# A nanobody against the Pseudomonas head completion/stabilization protein

The starting design, a 117-residue nanobody, has no reliably modelled position on its target, the head completion/stabilization protein from Pseudomonas. All structures and binding outcomes here are computed predictions, not measurements.

Target sequence: MHIDETYTAASRPQRWVGCHDPFWPRVSLNGLRDRLALSPEISEARLEVAAHAAVLKAAAAFAQWRRCLRARGIQRLQDLNRHAAGRRLTHCYLRCVTLETRSLLRSSLAMPCGSLAH

Starting sequence: QVQLQESGGGLVQPGGSLRLSCAASGSTSGIYIMGWYRQAPGKQRELVAAIYNNGRTVYADSVKGRFTISRDNAKNTVYLQMNSLKPEDTAVYYCTAIIYRTSRIYWGQGTQVTVSS

Modelled complex:
Amino acid sequence: MHIDETYTAASRPQRWVGCHDPFWPRVSLNGLRDRLALSPEISEARLEVAAHAAVLKAAAAFAQWRRCLRARGIQRLQDLNRHAAGRRLTHCYLRCVTLETRSLLRSSLAMPCGSLAH
Amino acid sequence: QVQLQESGGGLVQPGGSLRLSCAASGSTSGIYIMGWYRQAPGKQRELVAAIYNNGRTVYADSVKGRFTISRDNAKNTVYLQMNSLKPEDTAVYYCTAIIYRTSRIYWGQGTQVTVSS
Repeated sequence: MHIDETYTAASRPQRWVGCHDPFWPRVSLNGLRDRLALSPEISEARLEVAAHAAVLKAAAAFAQWRRCLRARGIQRLQDLNRHAAGRRLTHCYLRCVTLETRSLLRSSLAMPCGSLAH
Repeated sequence: QVQLQESGGGLVQPGGSLRLSCAASGSTSGIYIMGWYRQAPGKQRELVAAIYNNGRTVYADSVKGRFTISRDNAKNTVYLQMNSLKPEDTAVYYCTAIIYRTSRIYWGQGTQVTVSS
């Protein structure tokens, strides 16, 4: 529909990542950096790639909940913000993204070439 | 399991160019992101560039405008065109792949890039 939704999403590098499925909220890279207390040497590009993989994994982990809510007509998790269960699922999703991002950043640091055994 | 084979590294003068290639083989279905990391002596490994299966790219700030990542989807191969090389680009460059749903990054063995007079 809107060929210029880039007005908001691409108005600048706003340091956000999102799952391809719009059900899930976007996640702030600045927020992840703060929550994880990341070293300045971890680049924004590295963080973005790790966070994007993390949102995909988190979305898969909660896919059954998404399917159930979609069957009830809920298109976006954020539309449930007034409900305690929706806020709880949002918190769990964001926590999962945070933890998976940390895991992927650690894997990148720990396993140079030849990490076949790990 | 995924195996990654890099090629194209070498010695080049400042201002020169190199093109790195990385072919993925093995259980390659589900590769979602491919890319390049580099590690210089005494430094942490850092992401240089990555390309998603839909063609979207990301770059480290230090290489934007000089490096271009591209992908041949039919061959599960990514390329890194490195132009205007600087001594600071000297590092071992590692190919990487992320498979959908995995929390691990697969790594190649690395290829040396040396930029010096």

Each candidate is built on and compared with the template, the best design so far. Numbering is sequential along each chain, not by an antibody scheme, and residues belong to the binder unless marked as the target's.

Candidate 1. I33P replaces Ile33 in CDR1, which has no assignable contacts yet. With this substitution, the binder is predicted to bind less avidly, and the starting design remains the template. The candidate is no more clearly placed, so contacts cannot explain the result, though proline may restrict the backbone unfavorably.

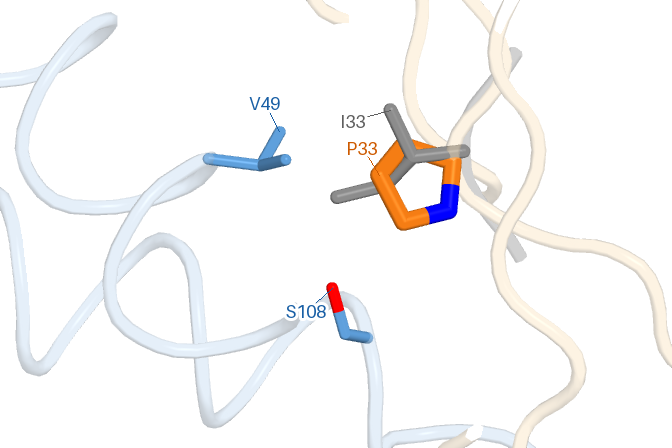
I33P near target Val49 and Ser108, with the old binder laid onto the new pose, the old side chain gray, the new one orange and target residues blue. In every panel, a dashed line is a polar contact in that particular model; the text counts only contacts that most of the models share.

Candidate 2. I99M+Y100K+I105Q changes three hydrophobic CDR3 residues, none with a known partner. The predicted interface is likely better than the template's, and all three substitutions carry forward. Lys100 now brushes target Leu56, Gln105 grazes target Leu104, Ser107 and Ser108, and Met99 makes no consistent contact. A more polar loop may suit this surface, but no single change can be credited.

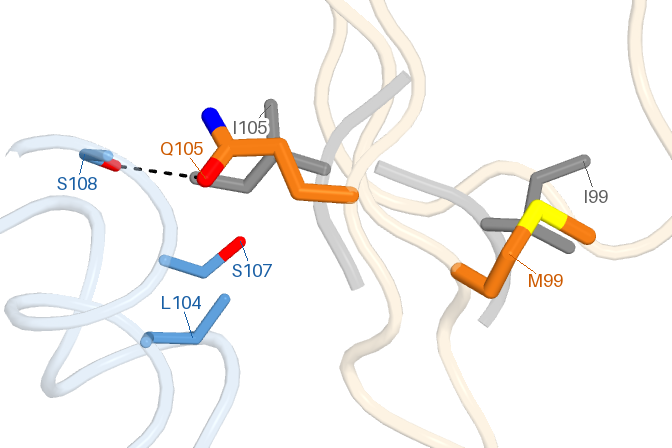
I105Q and I99M with target Leu104, Ser107 and Ser108.

Candidate 3. I98V shortens CDR3 Ile98, which rests against Ala53 on a target helix. Its predicted effect is to weaken binding, and Ile98 stays. The binder loses its defined placement. Alanine offers only a methyl group, so isoleucine's extra reach may be needed to meet it.

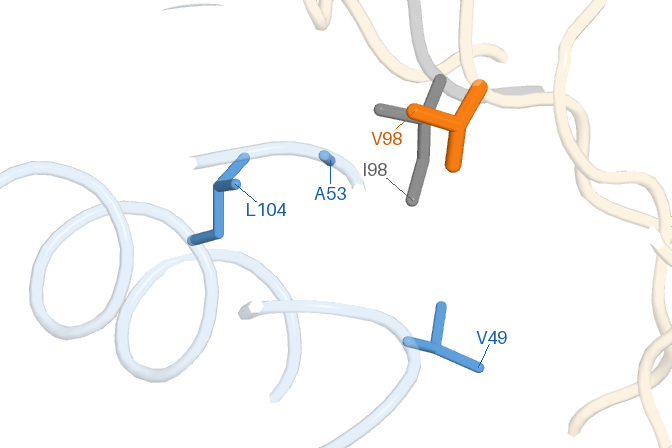
I98V with target Val49, Ala53 and Leu104.

Candidate 4. R104Q removes the charge of CDR3 Arg104, which has no lasting contact with the target. Predicted affinity roughly matches that of the template, which is retained. Gln104 finds no regular partner either, suggesting that this position contributes little here.

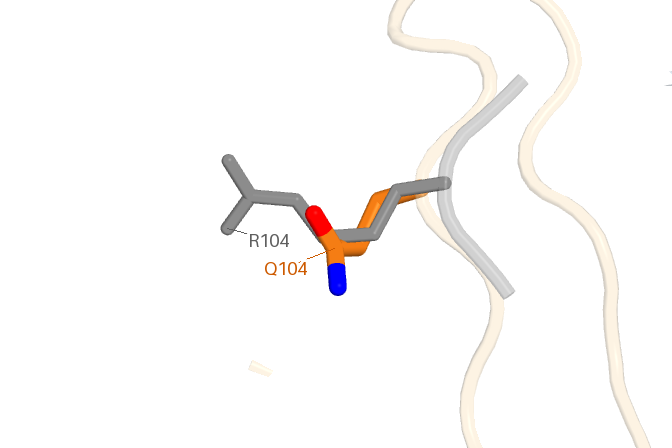
R104Q, with the old binder laid onto the new pose and no target residue near enough to draw.

Candidate 5. Y32E+Y52W+I98L alters all three CDRs. Tyr32 lies against target His52 and Leu56, Tyr52 both touches and hydrogen-bonds to target His52, and Ile98 meets target Ala53. The binder is expected to bind less avidly, and the substitutions are dropped. No dependable pose remains, perhaps because several fitted side chains change shape together.

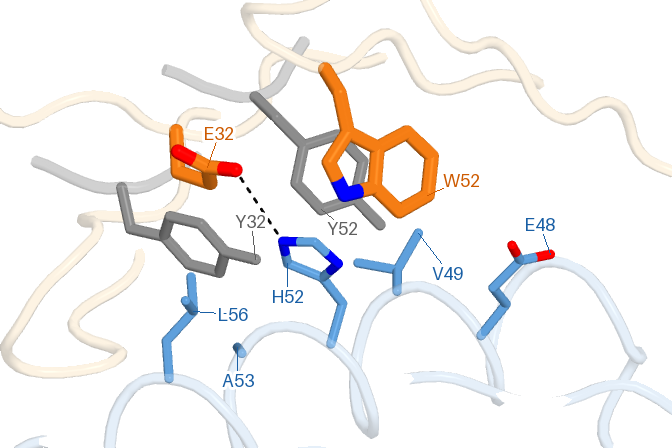
Y52W and Y32E with target Glu48, Val49, His52, Ala53 and Leu56.

Candidate 6. Y59L+K100R+T102H changes three light contacts: CDR2 Tyr59 with target Ala45, Lys100 with target Leu56, and CDR3 Thr102 with target Lys57. The modelled interface is likely far worse, so the template stands. Placement becomes uncertain. Such faint contacts do not explain so large a loss, although bulkier CDR3 residues could crowd the helix.

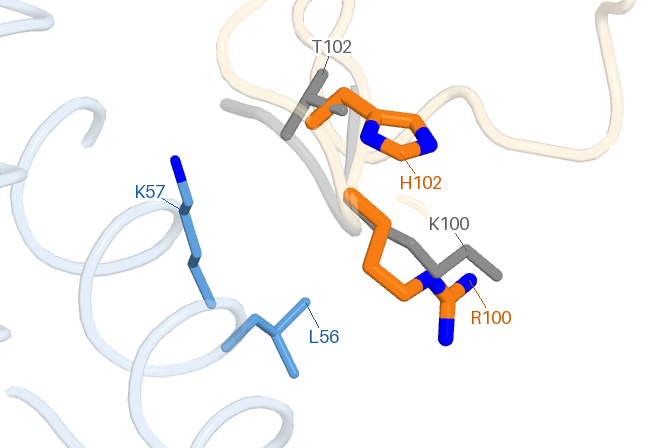
K100R and T102H laid onto the earlier pose, beside target Leu56 and Lys57.

Candidate 7. Y52L removes the CDR2 tyrosine that leans on and hydrogen-bonds to target His52. The computed effect is to leave binding about as it is, and Tyr52 is kept. In a shifted pose, Leu52 still presses against that histidine, suggesting that packing matters more here than the hydrogen bond.

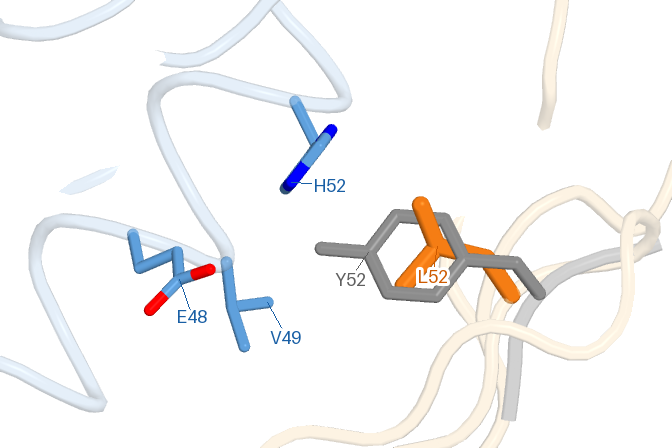
Y52L with target Glu48, Val49 and His52.

Candidate 8. Y32K puts lysine where the CDR1 tyrosine covers target His52 and Leu56. Predicted affinity falls far below the template's, and the substitution is discarded. The binder no longer settles in a clear position. A flexible, positively charged side chain is probably a poor match for this partly hydrophobic patch.

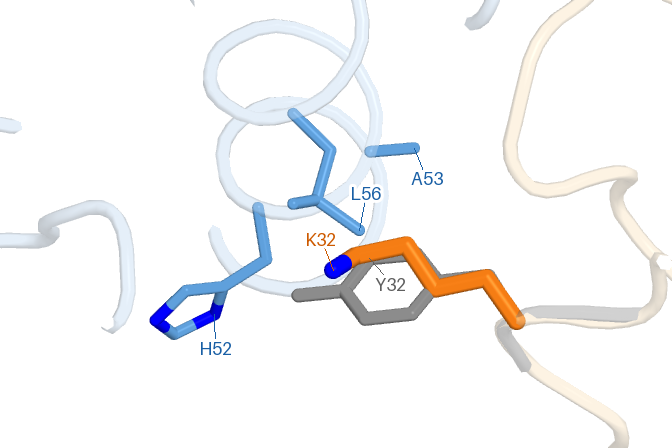
Y32K laid onto the earlier pose, beside target His52, Ala53 and Leu56.

Candidate 9. Y32N puts a small, neutral amide in place of the same ring on target His52 and Leu56. The binder is predicted to bind more avidly and becomes the template. Asn32 keeps the contact with target Leu56, while Ile33 gains packing against target His52 and Ala53. Tyr52 moves its hydrogen bond from target His52 to target Glu48. The smaller residue may let its neighbor approach the helix.

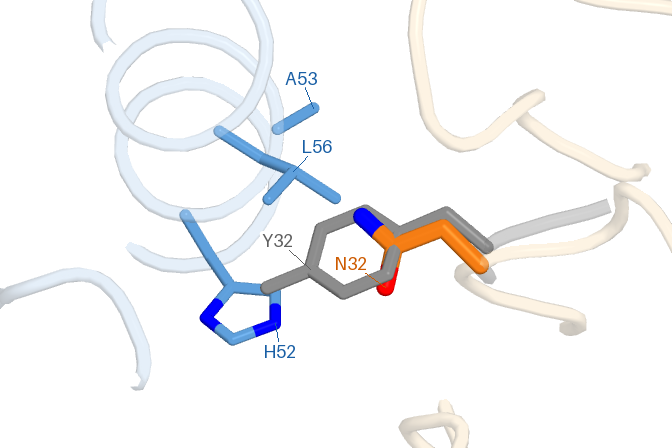
Y32N with target His52, Ala53 and Leu56.

Candidate 10. K100M+T102W+Q105T changes CDR3 where Lys100 rests on target Leu56, Thr102 makes a backbone hydrogen bond to target Lys57, and Gln105 hydrogen-bonds to target Ser108. The predicted interface is likely much worse, and the template holds. No reliable pose emerges. Tryptophan may displace the loop, or the shorter Thr105 may fail to reach the serine.

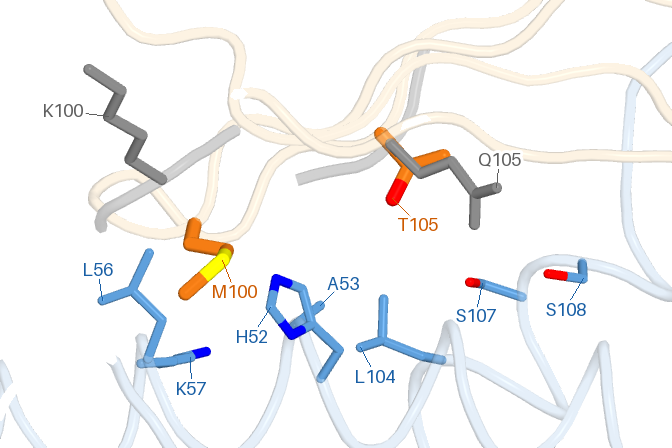
K100M and Q105T laid onto the earlier pose, with target residues including Leu56, Lys57, Leu104 and Ser108.

Candidate 11. N32R+T102S+Q105R replaces Asn32, which sits on target Leu56, and the two residues hydrogen-bonded to target Lys57 and Ser108. The expected effect is to weaken binding greatly, so none is kept. The binder's position is unresolved. Added positive charge may be unwelcome near target Lys57, though the three effects cannot be separated.

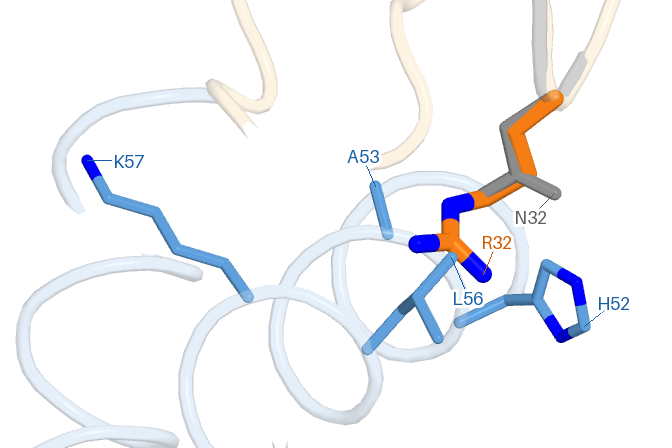
N32R laid onto the earlier pose, beside target His52, Ala53, Leu56 and Lys57.

Candidate 12. N32Y+S103G+R104Q returns tyrosine to the position touching target Leu56 and changes two CDR3 residues. Ser103 hydrogen-bonds to the backbone of target Ala53 and contacts target Lys57, Glu100 and Leu104, while Arg104 has no stable partner. Predicted affinity rises, making this the template. The pose shifts: Tyr32 covers target His52 and Leu56, Gly103 skims target Ala53, Leu56 and Lys57, and Gln104 grazes that lysine. Tyr52 regains its hydrogen bond to target His52, Ile98 again meets target Ala53, and Lys100 reaches target His20. Ile33 gives up target Val49 and Ala53, and Tyr37 leaves target Ser108. Only Gly103 distinguishes this sequence from candidate 4, so the absence of a side chain there plausibly helps CDR3 fit the helix.

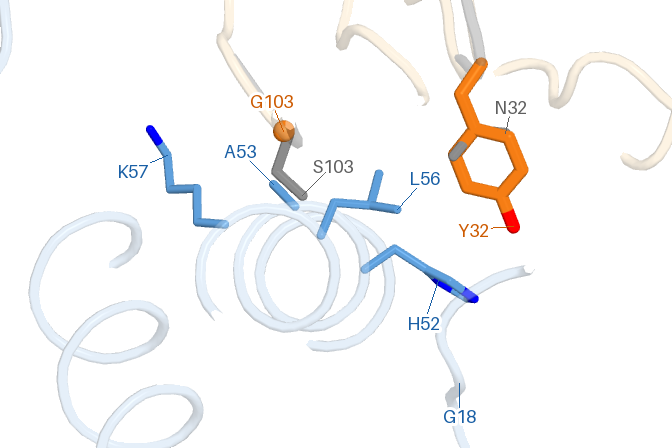
S103G and N32Y with target Gly18, His52, Ala53, Leu56 and Lys57, the old binder laid onto the new pose.

Candidate 13. K100L+T102S+G103M replaces Lys100, which lies against His20 in a target loop, and two residues that lightly touch the target helix between its Ala53 and Ala60. The binder is expected to bind far less avidly, and the template is unchanged. Its placement cannot be trusted. Methionine may not fit where glycine sat, but the other substitutions could also contribute.

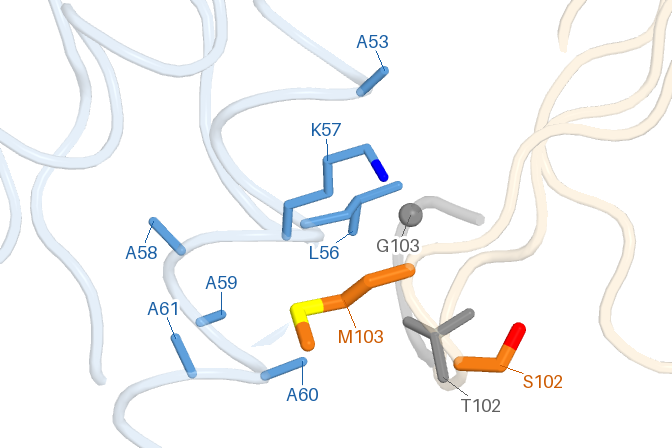
G103M and T102S laid onto the earlier pose, with target residues including Ala53, Leu56, Lys57 and Ala60.

Candidate 14. K100Y+G103S+Q104E changes Lys100 on target His20, Gly103 beside the helix, and Gln104 at the edge of target Lys57. The computed interface is likely far worse, and the set is dropped. In a shifted pose, Tyr100 lies on target Leu56, Ser103 makes only glancing contacts, and Glu104 has no consistent partner. Tyr32 gains target Ala53, Ile33 gains target Val49, and Thr102 forms a backbone hydrogen bond to target Lys57. These gains apparently fail to offset losing the contact with target His20 and Tyr52's bond to target Glu48.

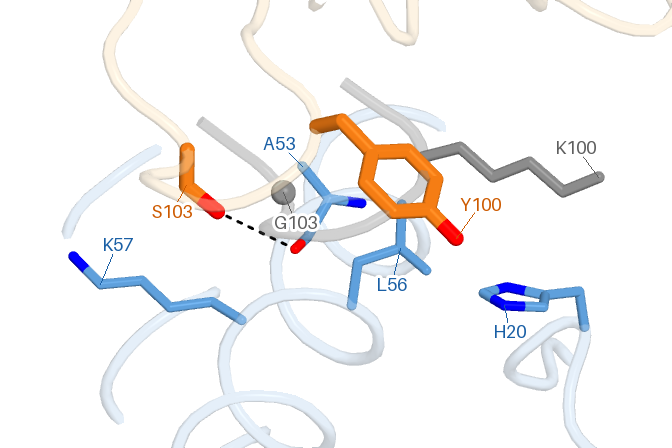
K100Y and G103S with target His20, Ala53, Leu56 and Lys57.

Candidate 15. Y32R exchanges the ring over target His52 and Leu56 for arginine. Its predicted effect is to weaken binding sharply, so Tyr32 stays. Arg32 keeps the leucine contact and loses the histidine. Asn32 does the same yet improves the prediction, so the likelier problem is the long, positively charged side chain, as with lysine.

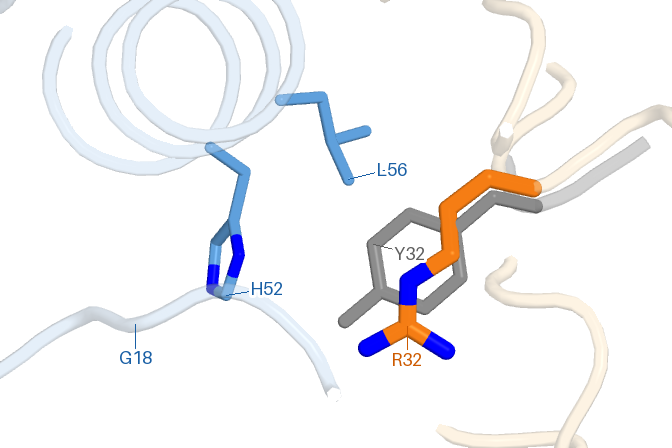
Y32R with target Gly18, His52 and Leu56.

Candidate 16. Y52M+V58L+G103Q replaces Tyr52, hydrogen-bonded to target Glu48 and His52, CDR2 Val58, seated on target Ala45, and Gly103 next to the helix. Modelled affinity drops steeply, and the template is retained. No clear pose survives. Methionine lacks tyrosine's hydroxyl, but so does the leucine tolerated earlier, so added bulk at positions 58 or 103 may matter as much.

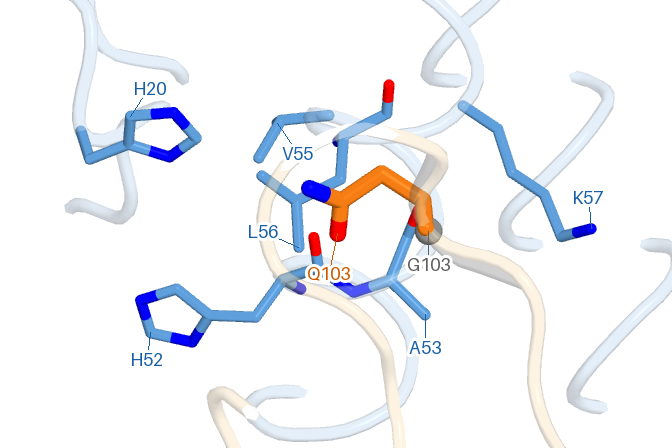
G103Q laid onto the earlier pose, with target residues including His52, Ala53, Leu56 and Lys57.

Candidate 17. R56L+G103D+Q104W changes CDR2 Arg56, which forms a salt bridge with target Glu48 while lying near the like-charged target Arg15, and two residues grazing target Lys57. The binder is predicted to bind much less avidly, and nothing carries forward. Its position is again uncertain. Losing the salt bridge or crowding CDR3 may outweigh any relief of charge repulsion.

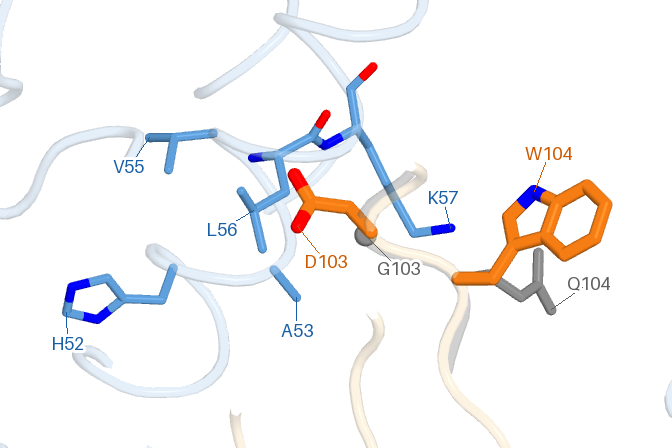
G103D and Q104W laid onto the earlier pose, with target residues including Ala53, Leu56 and Lys57.

Candidate 18. Y32L+R56M+K100R replaces Tyr32 on target His52 and Leu56, Arg56 paired with target Glu48, and Lys100 on target His20. The predicted interface is likely far worse than that of the template, which stays. The new contacts cannot be assigned reliably. Methionine cannot form the salt bridge, a plausible cost, though altered packing at the other two positions may share responsibility.

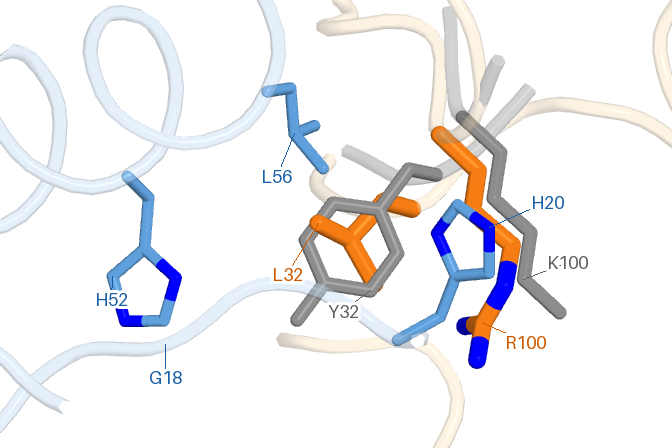
Y32L and K100R with target Gly18, His20, His52 and Leu56.

The best design overall is candidate 12, which differs from the start by I99M+Y100K+S103G+R104Q+I105Q, all in CDR3. It is predicted to bind far better than the starting design, with moderate confidence in the modelled interface.

Final sequence: QVQLQESGGGLVQPGGSLRLSCAASGSTSGIYIMGWYRQAPGKQRELVAAIYNNGRTVYADSVKGRFTISRDNAKNTVYLQMNSLKPEDTAVYYCTAIMKRTGQQYWGQGTQVTVSS

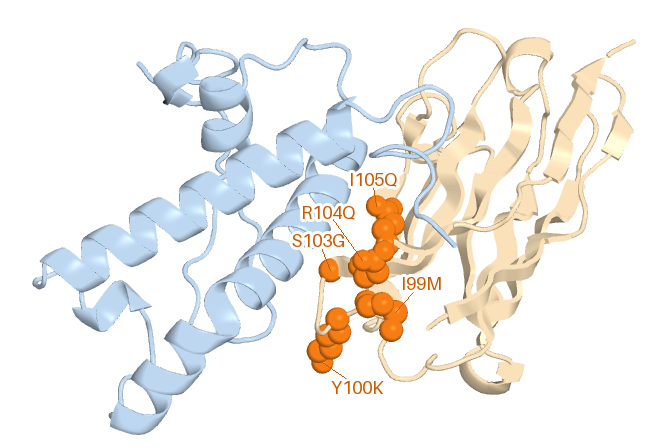
The final complex, with the target pale blue, the binder pale orange and the side chains that differ from the start as orange spheres.

The predictions favor a binder that covers the target's helical face from its Ala45 to its Lys57. Aliphatic side chains supply much of the packing: framework Leu47 on target Ala45, Arg46 and Val49, Val58 on target Ala45, Ile33 on target His52, and Ile98 on target Ala53, where valine appears too short. Position 32 favors tyrosine or, in another loop context, asparagine against target Leu56.

Polar contacts center on target Glu48, which takes a salt bridge from Arg56 and a hydrogen bond from Tyr52. Position 52 also appears to need enough bulk to meet target His52, which leucine supplies on an earlier template. In CDR3, the favored combination has Lys100 against target His20 and Gly103 close to the helix.

The predictions argue most clearly against lysine or arginine at position 32, and also against proline at 33 and shortening Ile98. Replacing Arg56 or Lys100 and adding bulk at 102 or 103 look unfavorable too, but that evidence comes only from combined substitutions.